# Side-chain substitutions in a minibinder against a Runella response regulator

The target was a response regulator from Runella, possibly just one domain of it.

Target sequence: MLLLIKPDYHGFMSNTSIHILLVDDYPQSLEELKEKTASIKGVKIVDSLIDSRKVIPLLAHTSKLDIILLDVHMPYLTGVDVAYQVRALYPSTKILFLTTTEDETNIHEALKAGVQGHILKSAPQEEFEKALSALKQNKSYFNGESV

Starting minibinder sequence: SLLEIIEELLRRGEPPAEELGSFKGALAYIRRHKRRKGATPRKNRLERMAEEAVARLEAEVAREAAQ

In silico complex, binder last:
Amino acid sequence: MLLLIKPDYHGFMSNTSIHILLVDDYPQSLEELKEKTASIKGVKIVDSLIDSRKVIPLLAHTSKLDIILLDVHMPYLTGVDVAYQVRALYPSTKILFLTTTEDETNIHEALKAGVQGHILKSAPQEEFEKALSALKQNKSYFNGESV
Amino acid sequence: SLLEIIEELLRRGEPPAEELGSFKGALAYIRRHKRRKGATPRKNRLERMAEEAVARLEAEVAREAAQ
């Protein structure tokens, strides 16, 4: 709105909150994810879900969500299934896949799903921060590679 | 293999704009593979193909957003 009155460079996104949804069917993993992401400045956890079928109903009643951190291997709907639904219905919402390993199967699933990012669940907090920042800026982040 | 999966994706003629994420992922994983396992003519070619696809799809997304 008044962007053109100020210098071209301003504080890099440091004051912008990133609203996230955590989805992981294993409660211990979900709790660890909460602890890791809640400690990142500027990140707000909107909700966390253990049941993949509840993602779309939640989004229908959520006014502000930037990024879904999404486990791939879940019962009922897999992370790939959820990603297709979210991309079809909420194309502005970014998806960050989480896996326990970076093997060819998990990479293939990330490519098939068309997600904006993929990192390991075991990644350090700093990598989570880099991934979230990149996706918020409409970049992609794949296990250390920003595109 | 990973490179075969990526090569098959890149050989498709005119991918729709909604596949931009898949092509950015392919580019990222080729670059990671080069960094970790070394460059080869095949990887360099696939990287160029992925860069061209991403650029084309980004331009298409930008045009659609302006309509």

All structures and binding effects here were computed rather than measured, and experiments might show something different.

## The middle of binder helix 2

With Glu19→Asp/Tyr29→Met, the binder was predicted to bind less avidly than the starting design, which remained the reference. Binder Glu19 had made no steady contact, whereas Tyr29 lay against target Ile107 and Phe142 and hydrogen-bonded to His118 and Asn143. The variant could not be placed reliably. Losing the ring and hydroxyl seemed the likelier cause.

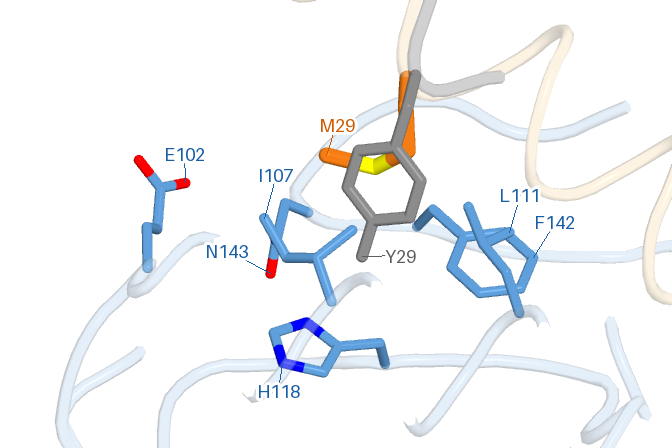
Tyr29→Met near target Ile107, His118, Phe142 and Asn143, with the old side chain gray, the new one orange and target residues blue. Each close-up shows one of several predicted models, with close polar atoms joined by dashes; some don't hold up in repeat predictions, and the text doesn't count them.

The model suggested that Gly25→Phe/Arg32→Phe would greatly improve binding, and this variant became the reference. Binder Gly25 had only grazed target Leu111 and Phe142; the new ring met both, along with Ala110, Gln116, Gly117 and His118. Binder Phe32 gave up the arginine's salt bridge to target Glu102 and hydrogen bond to the Asn143 backbone, but stayed against both residues and added Phe142.

Backbone hydrogen bonds shifted too, with those to target Arg87 and Leu111 lost and new ones to Asn138 and Ser140. Burying nonpolar surface between the target's helix and strands probably drove the gain, though neither phenylalanine was introduced alone.

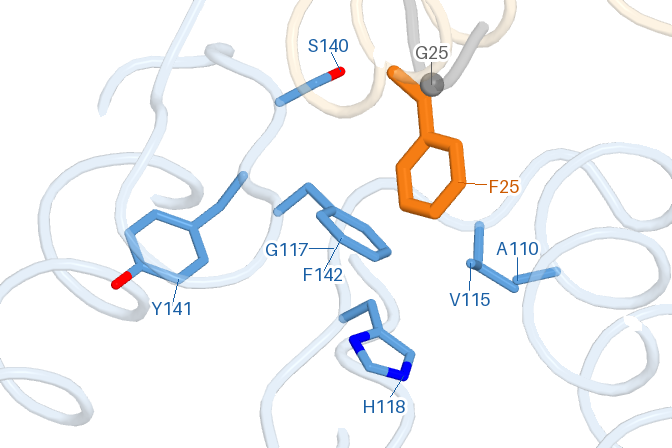
Gly25→Phe among target Ala110, Gly117, His118 and Phe142.

The sequence containing Lys24→Arg/Arg31→Asn was computed to bind far more loosely. Binder Arg24 kept the lysine's hydrogen bond to the target Asn138 backbone and its contact with Val147, and binder Asn31 still touched target Glu145. The contacts did not explain the drop, although removing a positive charge beside that glutamate may have contributed.

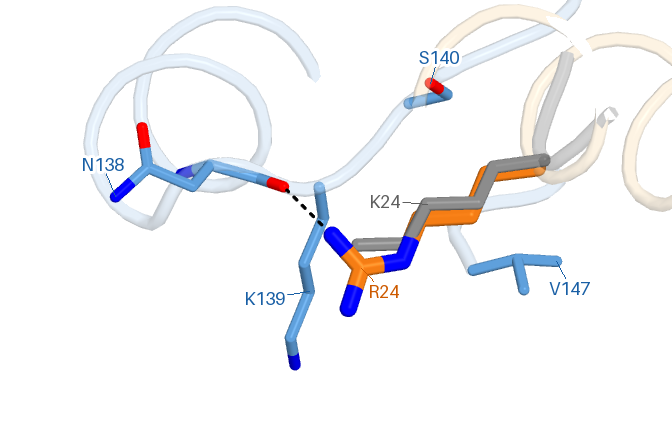
Lys24→Arg beside target Asn138, Ser140 and Val147.

For Ser22→Glu/Phe32→Leu, predicted binding suffered badly, and no dependable arrangement of the complex emerged. Binder Ser22 had only brushed target Leu111 and Gly114, while Phe32 had rested on Glu102, Phe142 and Asn143. Leucine may have covered that patch less well than a flat ring, or the new acid may have been unwelcome near nonpolar Leu111.

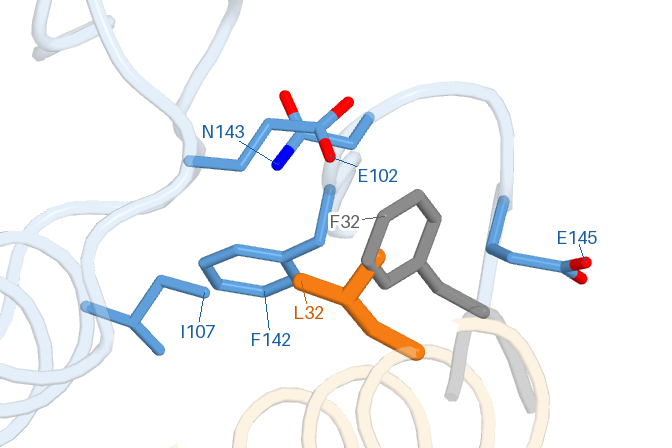
Phe32→Leu near target Glu102, Phe142 and Asn143.

## The acidic edge and the helix–strand junction

Carrying Arg35→His/Arg36→Gly, the binder was expected to attach much less firmly. Binder Arg35 had formed a salt bridge with target Glu145 and a hydrogen bond to the Asn143 backbone, and Arg36 had paired with target Glu102. The variant's position was uncertain. It plausibly suffered from losing two positive charges at this acidic edge, and glycine may also have loosened the helix.

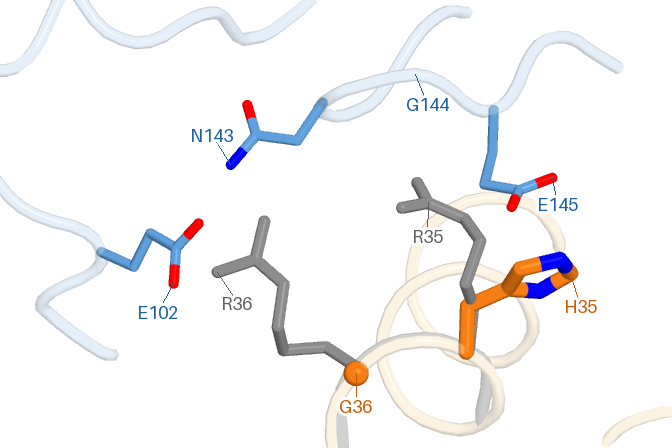
Arg35→His/Arg36→Gly near target Glu102, Asn143 and Glu145, with the variant laid onto the earlier design's pose.

With Ser22→Phe/Phe25→Ala, the modelled binder bound far less avidly and had no clear place on the target. Alanine could hardly fill the space that binder Phe25 had occupied between target Leu111, His118 and Phe142. A ring at position 22, where serine had just skimmed target Leu111, apparently could not compensate.

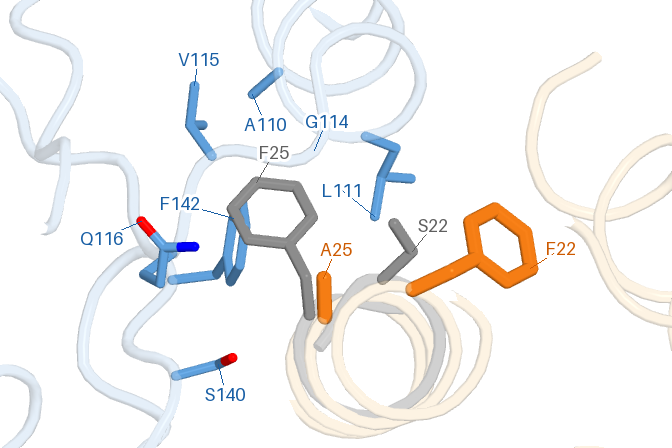
Ser22→Phe/Phe25→Ala near target Ala110, Leu111, Gly114 and Phe142.

Making Ile5→Leu/Arg36→Asn was predicted to compromise binding. On binder helix 1, Leu5 kept the isoleucine's contact with target His108 and also reached Leu111 and Lys112. Binder Asn36 lost the salt bridge to target Glu102 and found no steady partner, while binder Arg35 came to rest against Glu145. The added contacts brought no net benefit, perhaps because a positive charge had gone.

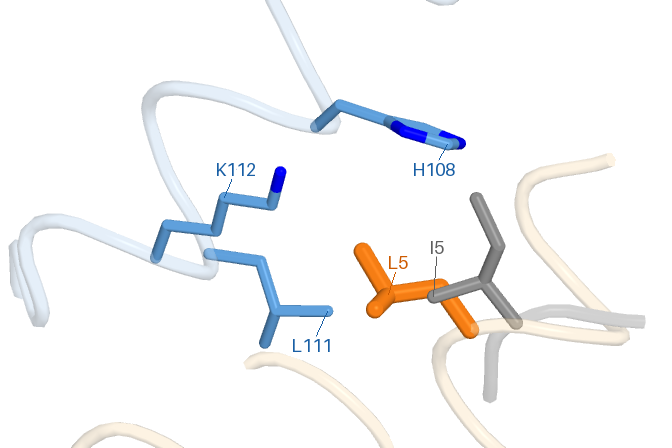
Ile5→Leu beside target His108, Leu111 and Lys112.

The sequence containing Arg31→Met/Phe32→Val bound much more loosely in the prediction, which gave no trustworthy complex. Binder Arg31 had lain along target Glu145, and methionine offered a long chain without the complementary charge. Valine, short and a poor helix former, probably could not replace binder Phe32 against target Phe142 and Asn143.

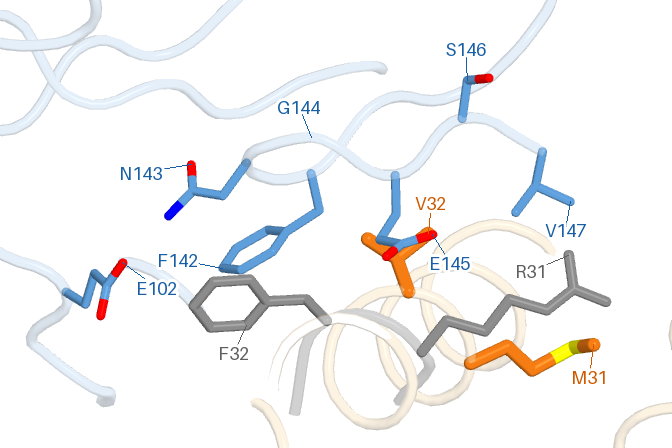
Arg31→Met/Phe32→Val near target Glu102, Phe142 and Glu145, with the variant superposed on the earlier design's pose.

## The flanks, from target Glu104 to Glu145

With Leu2→Lys/Arg31→Tyr, computed binding fell sharply, and the binder's placement became unreliable. Binder Leu2 had nestled against Glu104, Ile107 and His108 on the target helix, with a backbone hydrogen bond to Glu104. Lysine may have suited that partly nonpolar site poorly despite the nearby acid, while tyrosine removed the charge next to target Glu145.

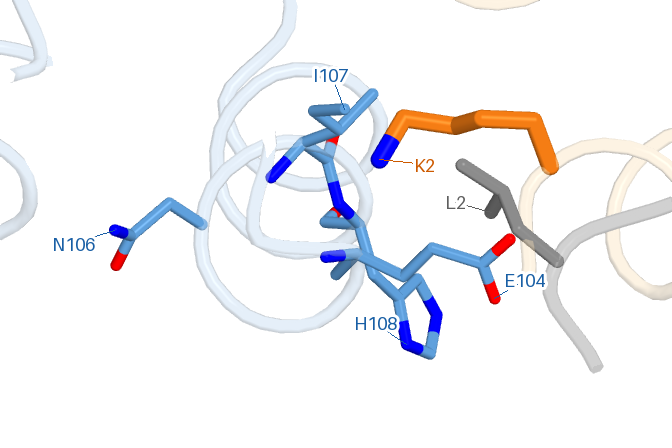
Leu2→Lys near target Glu104, Ile107 and His108, with the variant laid onto the earlier design's pose.

Carrying Ala28→Val/Arg36→Ile, the binder was predicted to attach far less firmly, in no well-defined orientation. Binder Ala28 had sat against target Glu145, where a branched side chain might have crowded the interface. Isoleucine could not reproduce binder Arg36's salt bridge to target Glu102, and both new residues favor helices less than those they replaced.

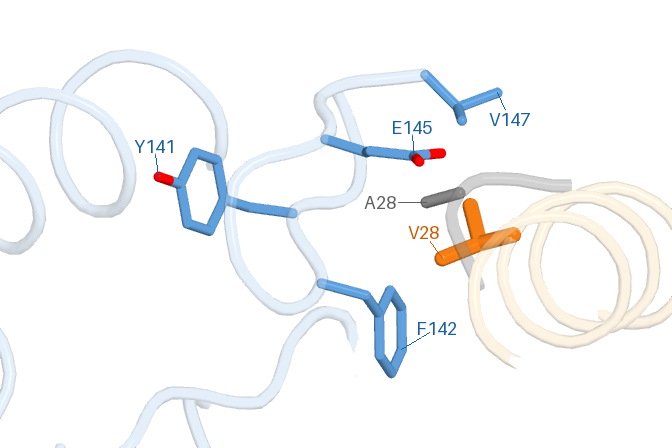
Ala28→Val near target Tyr141, Phe142, Glu145 and Val147.

With Arg31→Gln/Arg36→Glu, the binder was expected to bind much less avidly, and it could not be positioned with any certainty. The two binder arginines had faced target Glu145 and Glu102, respectively. Neutralizing one and reversing the other probably turned attraction at this edge into repulsion.

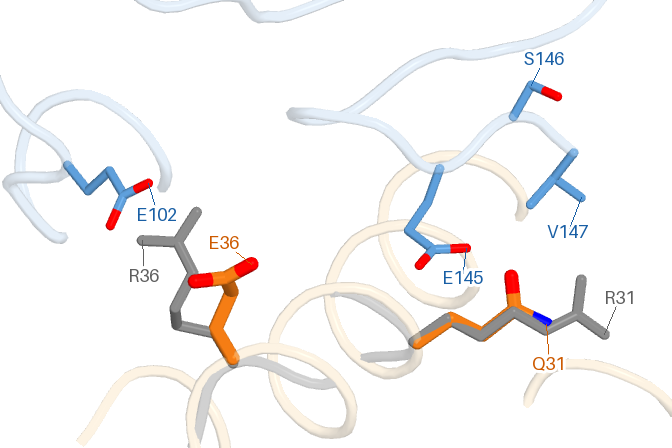
Arg31→Gln/Arg36→Glu near target Glu102 and Glu145, with the variant overlaid on the earlier design's pose.

The calculation indicated that Ser22→Lys/Arg36→Lys would improve binding, and this variant became the reference, keeping both phenylalanines. Binder Lys22 lay against target Leu111, presumably through its aliphatic stem, where serine had made only glancing contact. Binder Lys36 had no steady partner, so the salt bridge to target Glu102 was evidently dispensable in this combination. Retaining a positive charge nearby may have been enough, though the two effects could not be separated.

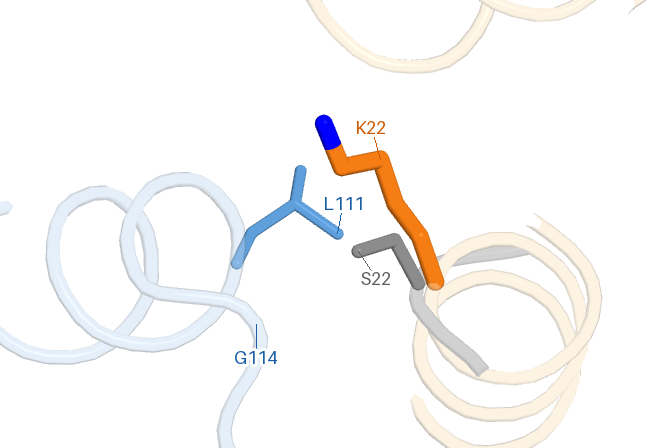
Ser22→Lys beside target Leu111 and Gly114.

The sequence containing Leu2→Trp/Arg31→Glu was modelled as binding far more loosely than the new reference, without a credible bound arrangement. Tryptophan may have been too bulky for binder Leu2's site against target Ile107 and His108. Binder Glu31 also put a negative charge where arginine had met target Glu145, so either substitution could have been responsible.

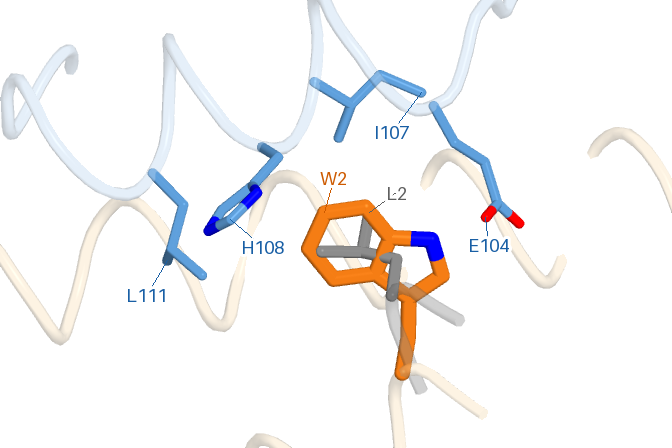
Leu2→Trp near target Glu104, Ile107 and His108, with the variant laid onto the earlier design's pose.

For Leu2→Thr/Tyr29→His, predicted binding suffered greatly. Binder Thr2 touched only target Ile107, having lost leucine's contacts with Glu104 and His108 and the backbone hydrogen bond. Binder His29 stayed against target Ile107 and Phe142 but lacked the hydrogen bond that Tyr29 made to Glu104 in the reference. Both links to target Glu104 had gone, which plausibly loosened the grip on its helix.

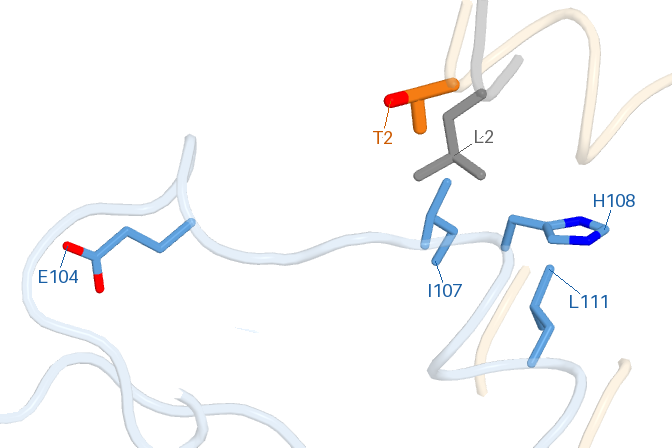
Leu2→Thr beside target Glu104, Ile107 and His108.

## Around target Leu111, Ser140 and Phe142

Carrying Lys22→Tyr/Phe25→Ala, the binder was computed to attach much less firmly, and its location was unresolved. Tyrosine replaced the binder lysine that had lain on target Leu111, while alanine removed the ring reaching from Leu111 to Phe142. Again, an aromatic residue at binder position 22 seemed unable to stand in for one at 25.

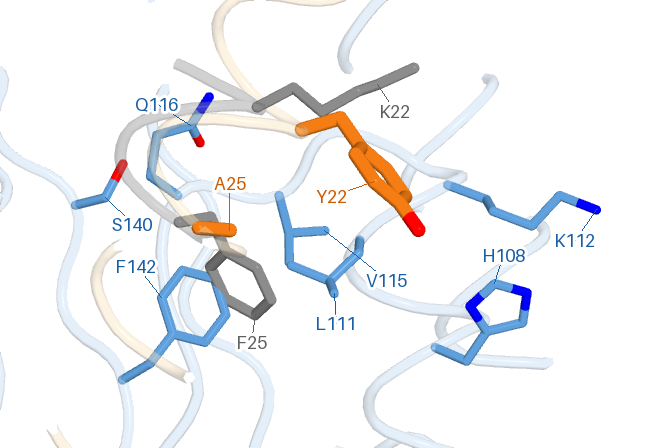
Lys22→Tyr/Phe25→Ala near target Leu111, Gln116 and Phe142.

With Phe25→Ser/Arg31→Ser, the binder was predicted to bind far less avidly, and no convincing complex was found. A small polar residue at binder position 25 would have left target Leu111 and Phe142 poorly covered. Serine at 31 also lacked arginine's reach and charge beside target Glu145.

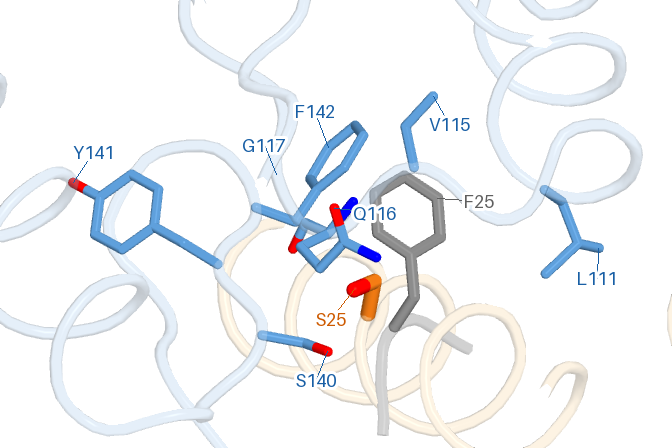
Phe25→Ser near target Leu111, Gly117 and Phe142, with the variant superposed on the earlier design's pose.

Introducing Gly21→Asn/Lys24→Glu was expected to compromise binding. Binder Asn21 kept glycine's backbone hydrogen bond to target Ser140 and added bonds to Arg87 and the backbones of Gly114 and Val115. Binder Glu24 still touched target Val147 but bonded to Ser140 instead of the Asn138 backbone, and binder Phe25 lost contact with target Gln116. The new hydrogen bonds may not have repaid the cost of stripping water from polar groups and losing the lysine.

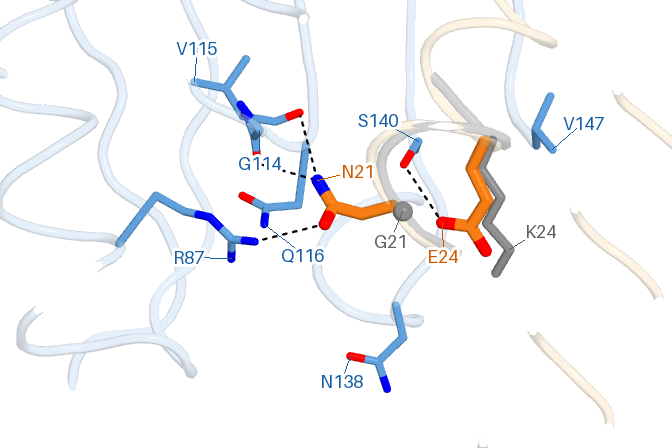
Gly21→Asn/Lys24→Glu among target Arg87, Gly114, Val115, Asn138 and Ser140.

The sequence containing Phe25→Tyr/Ala28→Phe bound far more loosely in the model, with no dependable placement. Tyrosine added a hydroxyl to the binder ring enclosed by target Ala110, Leu111, His118 and Phe142, and phenylalanine added bulk where binder Ala28 had met target Glu145. Crowding at either site was a reasonable explanation.

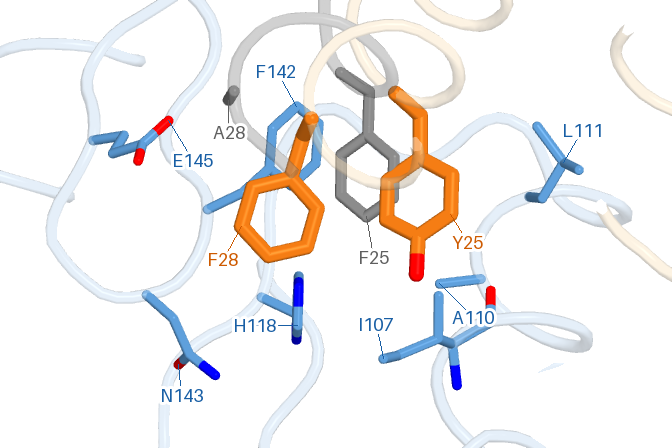
Phe25→Tyr/Ala28→Phe near target Ala110, His118, Phe142 and Glu145.

## The interface as a whole

The best design carried Ser22→Lys/Gly25→Phe/Arg32→Phe/Arg36→Lys. It was predicted to bind far better than the starting design, and its interface was modelled with confidence.

Final sequence: SLLEIIEELLRRGEPPAEELGKFKFALAYIRFHKRKKGATPRKNRLERMAEEAVARLEAEVAREAAQ

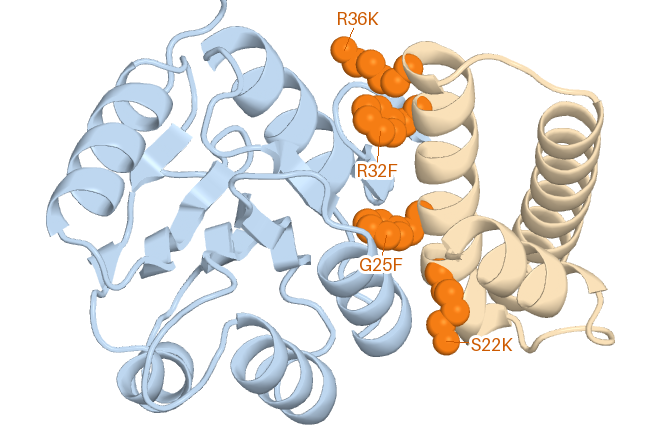
The final complex, with the target pale blue, the binder pale orange and side chains that differ from the start as orange spheres.

Since substitutions came in pairs, preferences at single positions remained inferences. The predictions favored an aromatic core on binder helix 2 around target Phe142: Phe25 between the target's helix and strands, Tyr29 against Ile107 with a hydrogen bond to Glu104, and Phe32 beside Glu102 and Asn143. They also favored a medium-sized nonpolar residue, Leu2, against the target helix, and small residues at binder positions 21 and 28.

Around that core, they favored long, positive binder side chains: Lys22 on target Leu111, Lys24 by Asn138 and Val147, Arg31 and Arg35 at Glu145, and a basic residue at 36, even without a steady contact. The predictions argued against shrinking the aromatic residues, adding bulk at 28, removing positive charge or adding acids near target Glu102 and Glu145, and assuming that extra contacts alone would improve predicted binding.